Target, nitrogen regulatory protein P-II from Sebaldella: MKEVKILFASYLLDTVVSEIKESGVERYLILSKITGQWRKDLKHFDNHVWPGTDSMLLLIVEDEQAQEIVDVVRKIKDDLSDRIALAVIVTPIDAVVF

Starting binder, a nanobody of 125 residues: QVQLVESGGGLVQTGGSLRLSCAASGRYLSAYVMGWFRQAPGKEREFVSSIRWGDGSTFYANSVKGRFTISRDNAKNTVYLQMNSLKAEDTAVYYCAADLAEGHLELIPELPLYWGQGTQVTVSS

Co-folded model of the target and the binder:
């Protein structure tokens, strides 16, 4: 099994969640109102200088579904822009209990 | 690949009301800020109002605050501009526009990726 973290600008929440659900993902957690810097010209600090926030989806999925999610994230970037605040991280899970 | 089609323009008397519609089609509409710009003859295109699809946040130019209301209907993929208490200086071609919602609510004319064809609003005495 894999842990999948999808990090993205909060305005993308509906886009990301809709695409993940279409891939058959049923278990996910949302971390909201994250602040930080993606790069020098892309920052979200929820203020009038750098407005906006980031969000993260936390997923626990099988290996094959993790690859499908990576492909979904790539498609979103291809359809919108490679420069948007959107990333995916996949890590193996040694143990998990539900 | 967003397409935008405005409607609802026309002739209205000073103090009257008009509602503009912008029908949007394309993928990932929820990733966009939708906005209205206007251009009077001989003037530069100016920002009027915007709405972020994803969370419904809105912004208004000072010249229209309290008179204009932007809204959305997600089921119809349509953005509306309700214009009340219209003045002669509101006469212009109104353009719907879309940009990626990178935290921008106040748009400038150089930012939008997509534009509609425009709809004429004429306010007469």

The site centres on a helical surface of the target that mixes nonpolar residues (Y11, I76, L80) with polar and charged ones (T15, E19, K75, D79), with strands and loops alongside. The binder reaches it mainly with CDR1 and CDR3. In CDR1, R27 forms salt bridges with target E19 and D79, Y28 lies across the helices, S30 hydrogen-bonds to T15, and A31 and Y32 rest on L80, with A31 also meeting Y11. In CDR3, L100 touches target L80, while A101 and E102 lie against Y11, to which E102 also hydrogen-bonds.

Residues are numbered sequentially along each chain, not by an antibody scheme. All structures and changes in binding here are computed predictions, not observations. Every substitution is in the binder, and each mutant is made from and compared with the baseline, the best design so far.

We begin with L100→V and I108→R, both in CDR3. L100 rests on target L80, and I108 makes no lasting contact. Our model estimates that the pair diminishes binding. The mutant has no reliable pose, so there are no new contacts to read. Valine is shorter than leucine and may fall short of L80, but the new charge at 108 could also contribute.

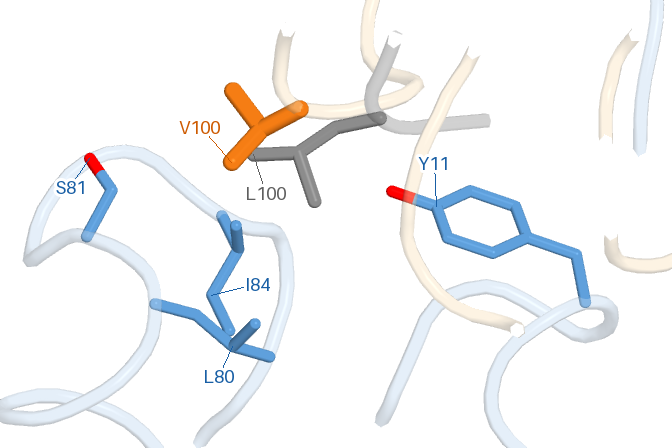
L100→V near target Y11, L80 and I84, with the old side chain gray, the new one orange and target residues blue. The close-ups each come from a single predicted structure, whose polar contacts are dashed; the text goes by what most predictions agree on, which may be fewer bonds.

Next come Y28→W and S30→R in CDR1. Y28 lies against target T15, E19, I76, D79 and L80, and S30 hydrogen-bonds to T15. If these substitutions are applied, binding is predicted to go down. The model cannot place the mutant with confidence. Both side chains grow, so crowding against the helices is a plausible cause.

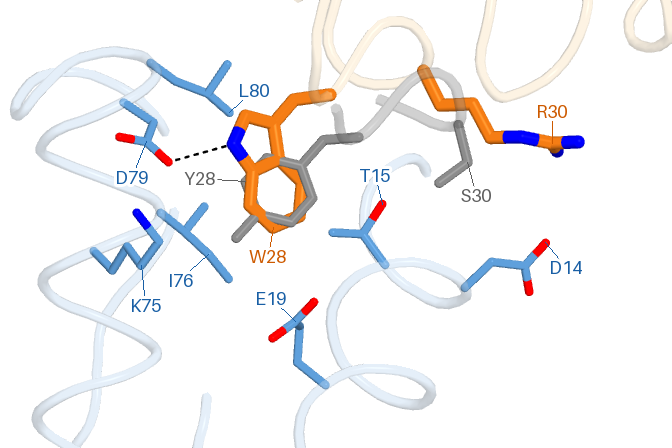
Y28→W and S30→R near target T15, E19, I76 and L80.

Now take G54→T in CDR2 with G103→K in CDR3. G54 only grazes target Y11 and D14, and G103 has no steady partner. As far as predicted binding goes, the pair is beneficial, and it becomes the baseline. T54 merely brushes D14, and K103 makes no lasting contact. Elsewhere, binder R27 now leans on K75, Y28 gains a hydrogen bond to E19, and E102 loses its hydrogen bond to Y11. The new side chains' own contacts do not explain the gain, which may come from a shift in how the loops sit.

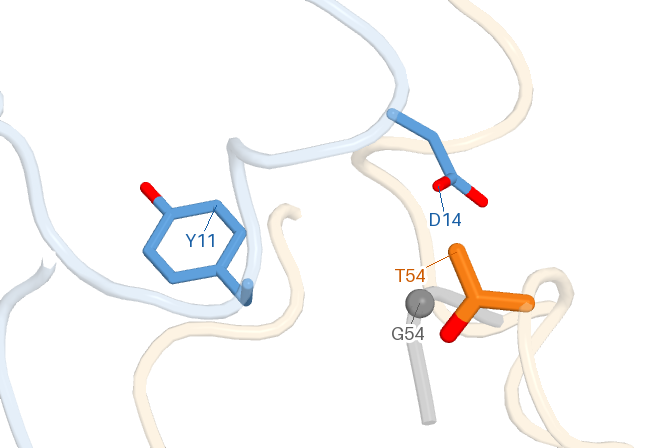
G54→T near target Y11 and D14.

The next mutant carries T54→S and E102→R. T54 brushes target D14, while E102 rests on Y11 and, in this baseline, hydrogen-bonds to H44. Our model estimates that these changes greatly diminish binding, and it offers no dependable pose. The charge reversal is the likelier cause, since glutamate can accept a hydrogen bond from histidine and arginine's side chain cannot.

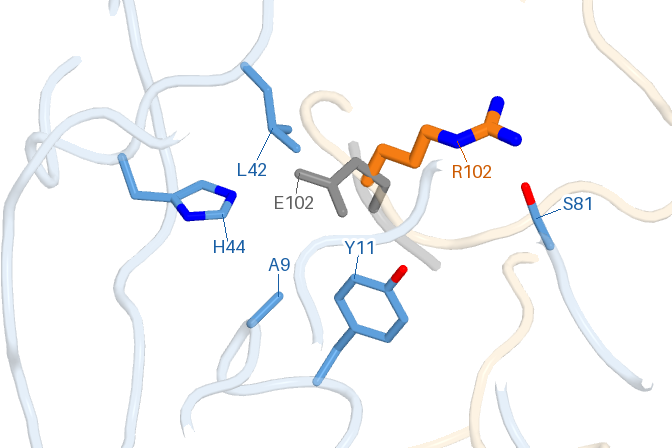
E102→R near target Y11, L42 and H44.

Consider Y28→M with L100→V. Y28 covers its patch on the target helices and hydrogen-bonds to E19, and L100 touches L80. With both applied, binding is expected to fall sharply. No convincing complex emerges. Methionine gives up the ring and hydroxyl, and valine gives up reach, so this mutant alone cannot tell us which matters.

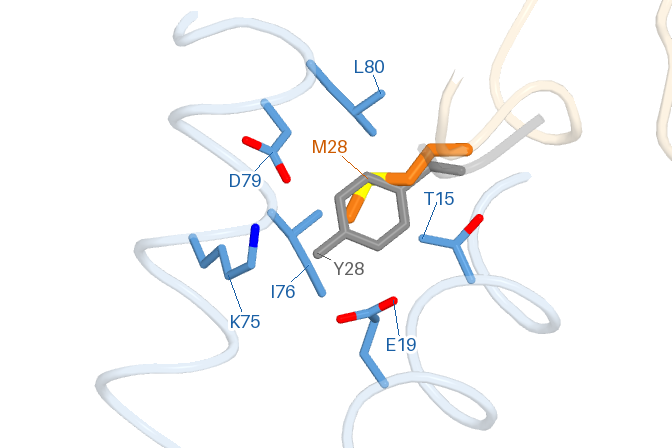
Y28→M near target T15, E19, I76 and L80.

Y32→G and A101→I alter one residue in each of the main loops. Y32 rests on target L80, and A101 on Y11. For predicted binding, the combination is strongly detrimental, and the pose is uncertain. Glycine removes a whole side chain from beside L80, while isoleucine adds branched bulk where a methyl group already reaches Y11. Either could spoil the fit.

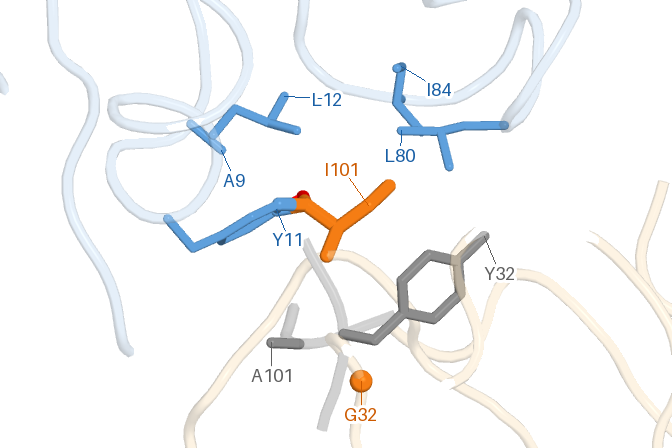
A101→I and Y32→G near target Y11, L12 and L80.

Next, S30→G is paired with L100→F. S30 supplies the hydrogen bond to target T15, and L100 a nonpolar contact with L80. Our model estimates a large loss of binding and settles on no clear pose. Glycine has no hydroxyl to offer T15. Phenylalanine is still hydrophobic, but its flat, rigid ring may not suit the space leucine occupies.

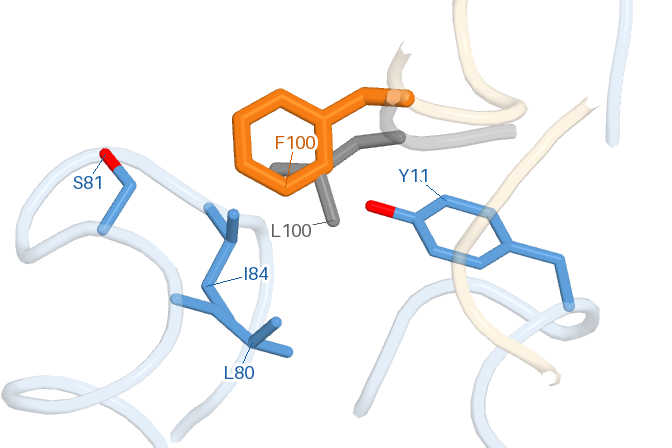
L100→F near target Y11, L80 and I84.

R27→D and E102→L both change charge. R27 forms a salt bridge with target D79 and lies against the like-charged K75, while E102 meets Y11 and H44. If the two are introduced, predicted binding goes down steeply, with no trustworthy pose. Aspartate might suit K75, but it would face a negative D79. Leucine, for its part, cannot hydrogen-bond to H44.

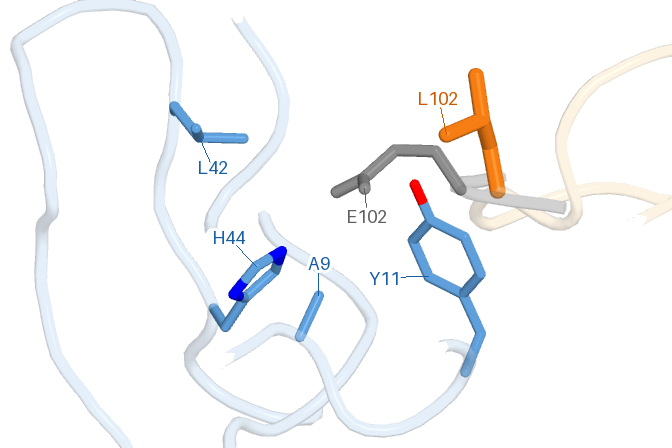
E102→L laid onto the baseline's pose, near target Y11, L42 and H44.

Within CDR3, we now have L100→N and E102→Y. The leucine touches target L80, and the glutamate lies on Y11 and bonds to H44. As far as modelled binding goes, this is highly detrimental. The binder's position is unresolved. Asparagine would set a polar amide against a hydrocarbon side chain, and tyrosine replaces a charged carboxylate with a bulky neutral ring, so both may cost something.

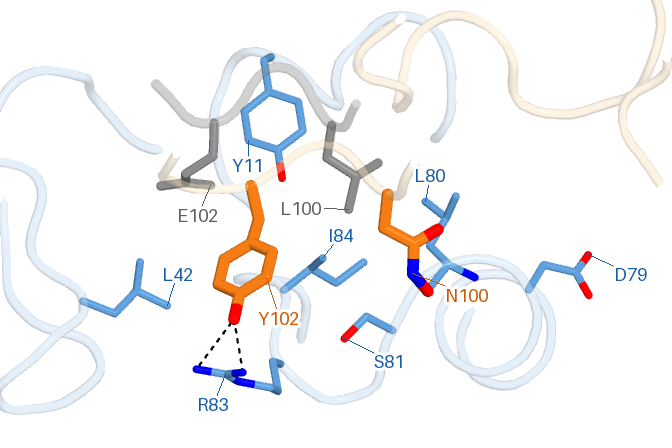
E102→Y and L100→N near target Y11, L42 and L80.

Back in CDR1 are Y28→K and Y32→M. Both tyrosines touch target L80, and Y28 also reaches I76 and the polar residues around it. Our model estimates that binding is much diminished, and it finds no reliable arrangement. Although acidic E19 and D79 are near, lysine may bring its charge too close to I76 and L80. Methionine at 32 may also lack the broad face of the ring.

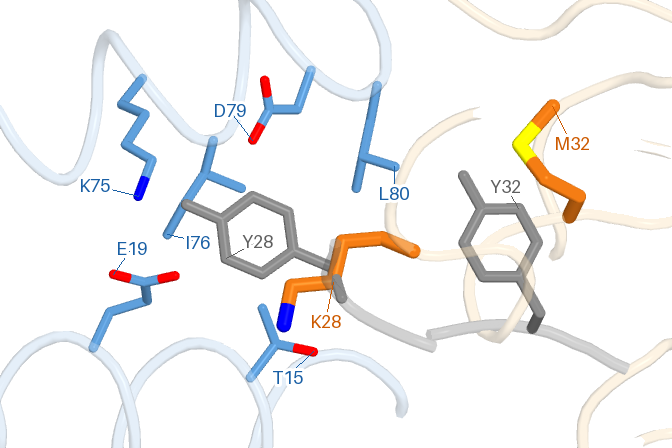
Y28→K and Y32→M near target E19, I76, D79 and L80.

Y28→M returns, this time with K103→G. Y28 has its helical patch and its hydrogen bond to target E19, while K103 has no steady contact. If this pair is applied, binding is predicted to go up, and both substitutions enter the baseline. M28 covers the same residues, T15, E19, I76, D79 and L80, without the hydrogen bond. The restored G103 grazes target P51, and binder R27 no longer leans on K75.

Neither substitution can take sole credit, but the ring and hydroxyl at 28 are evidently dispensable in this setting. A flexible nonpolar chain seems able to follow the same surface. This also shifts suspicion for the earlier Y28→M result toward its partner, L100→V.

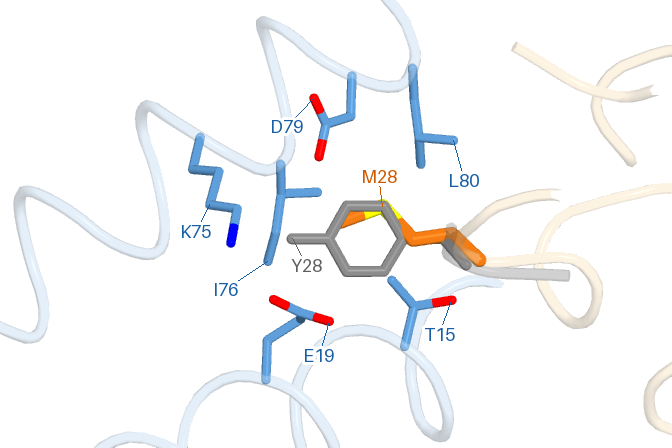
Y28→M near target T15, E19, I76, D79 and L80.

Now consider Y32→V with L100→N. Both original residues rest on target L80. In terms of computed binding, the pair is severely detrimental, and no firm pose is found. One side chain gets much shorter and the other turns polar, which probably leaves L80 poorly covered by both loops at once.

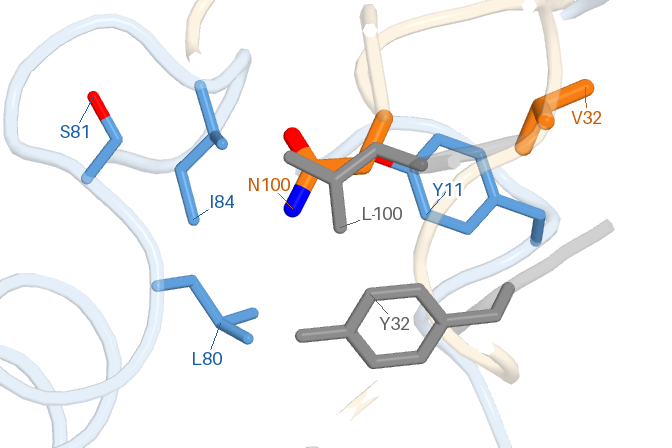
L100→N and Y32→V near target Y11, L80 and I84.

The next mutant combines M28→V and H104→L. M28 spans the helical patch, and H104 in CDR3 rests on target P51 in this baseline. Our model estimates a steep drop in binding and cannot position the binder reliably. Valine is nonpolar but may be too short to span the patch, and leucine lacks histidine's flat, polar ring.

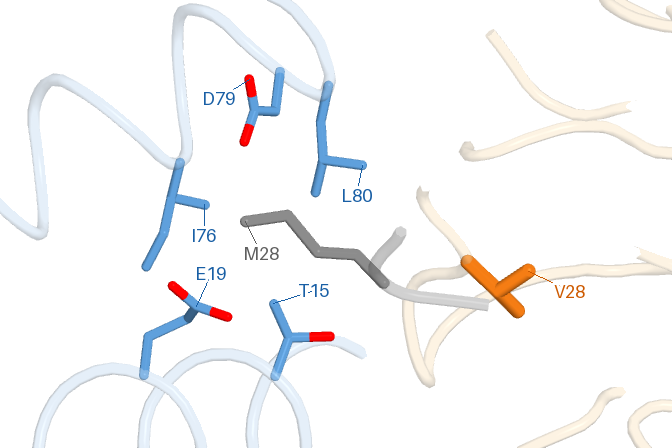
M28→V laid onto the baseline's pose, near target T15, I76 and L80.

V33→I and T54→S are conservative substitutions. V33 in CDR1 makes no lasting contact with the target, and T54 lightly touches Y11 and D14. With these applied, binding is expected to go up, and the mutant becomes the baseline. I33 still has no steady target contact, and S54 grazes the same residues, so the contacts do not explain the gain. Since serine is acceptable here, the earlier loss with T54→S more likely came from E102→R.

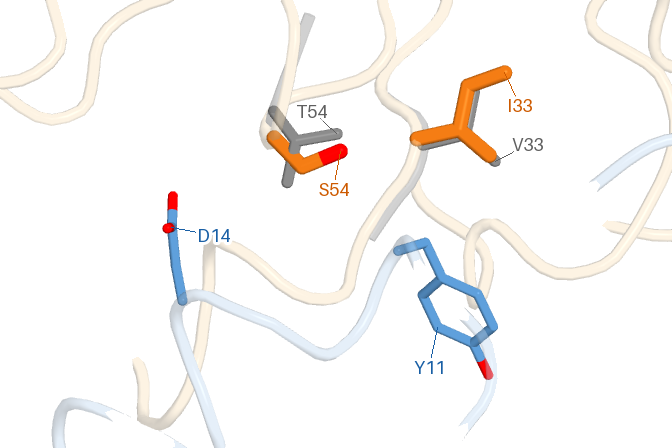
T54→S and V33→I, with target Y11 and D14.

Next are R27→F and G103→P. R27 holds its salt bridge to target D79, close to K75, and G103 brushes P51. For modelled binding, this is strongly detrimental. F27 makes only glancing contact with D79. P103 gains contact with target Y11 and G52, but binder A31 leaves Y11, E102 leaves L42, and H104 loses a hydrogen bond to the backbone of H48. Phenylalanine cannot form the salt bridge, and proline may reshape CDR3 at its neighbours' expense.

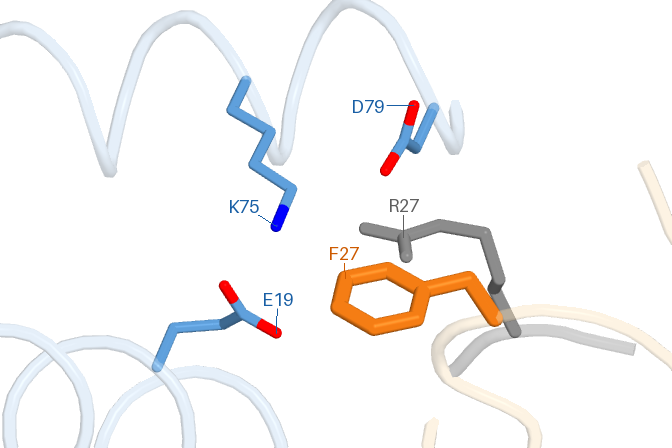
R27→F near target E19, K75 and D79.

E102→R and G103→R change adjacent CDR3 positions. E102 lies against target Y11, L42 and H44 and hydrogen-bonds to H44, while G103 skims P51. Our model estimates that the pair greatly diminishes binding. R102 keeps only Y11, and R103 finds no steady partner. Binder H104 loses both H48 and P51, and A31 again leaves Y11. Lysine was tolerated at 103 earlier, so we can infer that losing the glutamate is the likelier reason this stretch lets go.

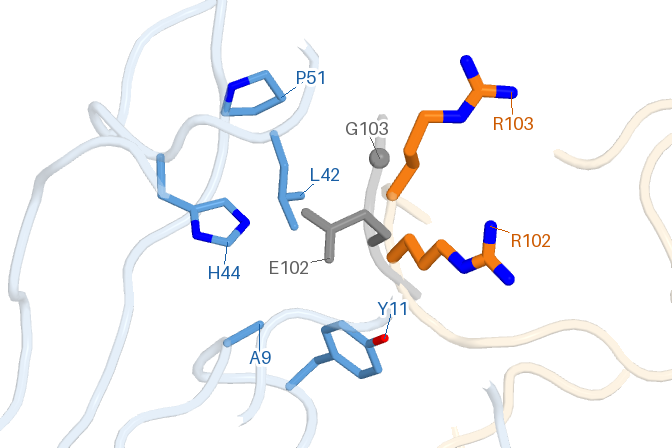
E102→R and G103→R near target Y11, L42, H44 and P51.

Y32→M is now paired with E102→V. Y32 rests on target L80, and E102 on Y11, L42 and H44. If both are applied, predicted binding falls a long way, and the pose is again uncertain. Valine has neither the reach nor the carboxylate to bond with H44, and methionine may cover L80 less well than tyrosine.

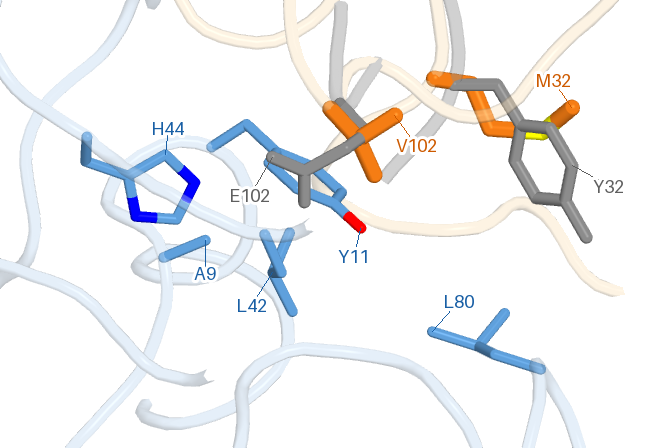
E102→V and Y32→M laid onto the baseline's pose, near target Y11, H44 and L80.

The best design overall is therefore the baseline reached with V33→I and T54→S: QVQLVESGGGLVQTGGSLRLSCAASGRMLSAYIMGWFRQAPGKEREFVSSIRWSDGSTFYANSVKGRFTISRDNAKNTVYLQMNSLKAEDTAVYYCAADLAEGHLELIPELPLYWGQGTQVTVSS

It differs from the start by Y28→M, V33→I and G54→S. It is predicted to bind far better, and its modelled interface is a confident one.

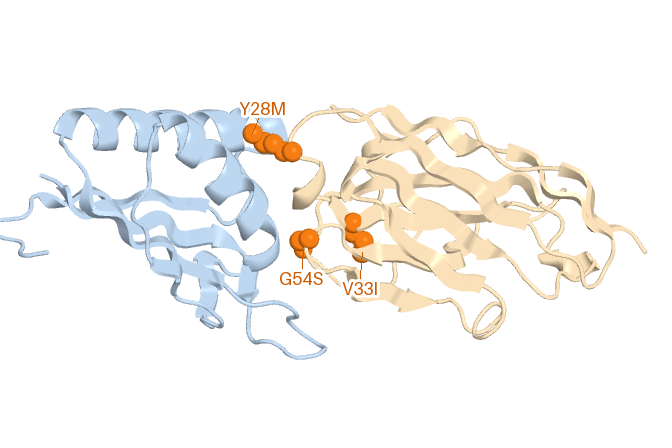
The whole final complex, with the target pale blue, the binder pale orange and side chains that differ from the start as orange spheres.

What does this target want? Since substitutions came in pairs, each preference is an inference. The predictions favor nonpolar cover over target I76 and L80: a long side chain at binder position 28, methionine or else tyrosine, with Y32 and L100 against L80 and small A31 and A101 beside Y11. Around this core they favor matched polar partners, namely R27 for target D79, S30 for T15, E102 for H44, and H104 for the H48 backbone and P51. Positions 33, 54 and 103 make little direct contact and have some room to vary, with isoleucine, serine and glycine in the best design.

The predictions disfavor removing or reversing the charge at 27 or 102, and putting valine, lysine or tryptophan at 28. They also argue against replacing S30 or H104, enlarging A101 or placing proline at 103. Take particular care around target L80, since every mutant that changes binder Y32 or L100 is predicted to bind worse, even when the replacement is hydrophobic.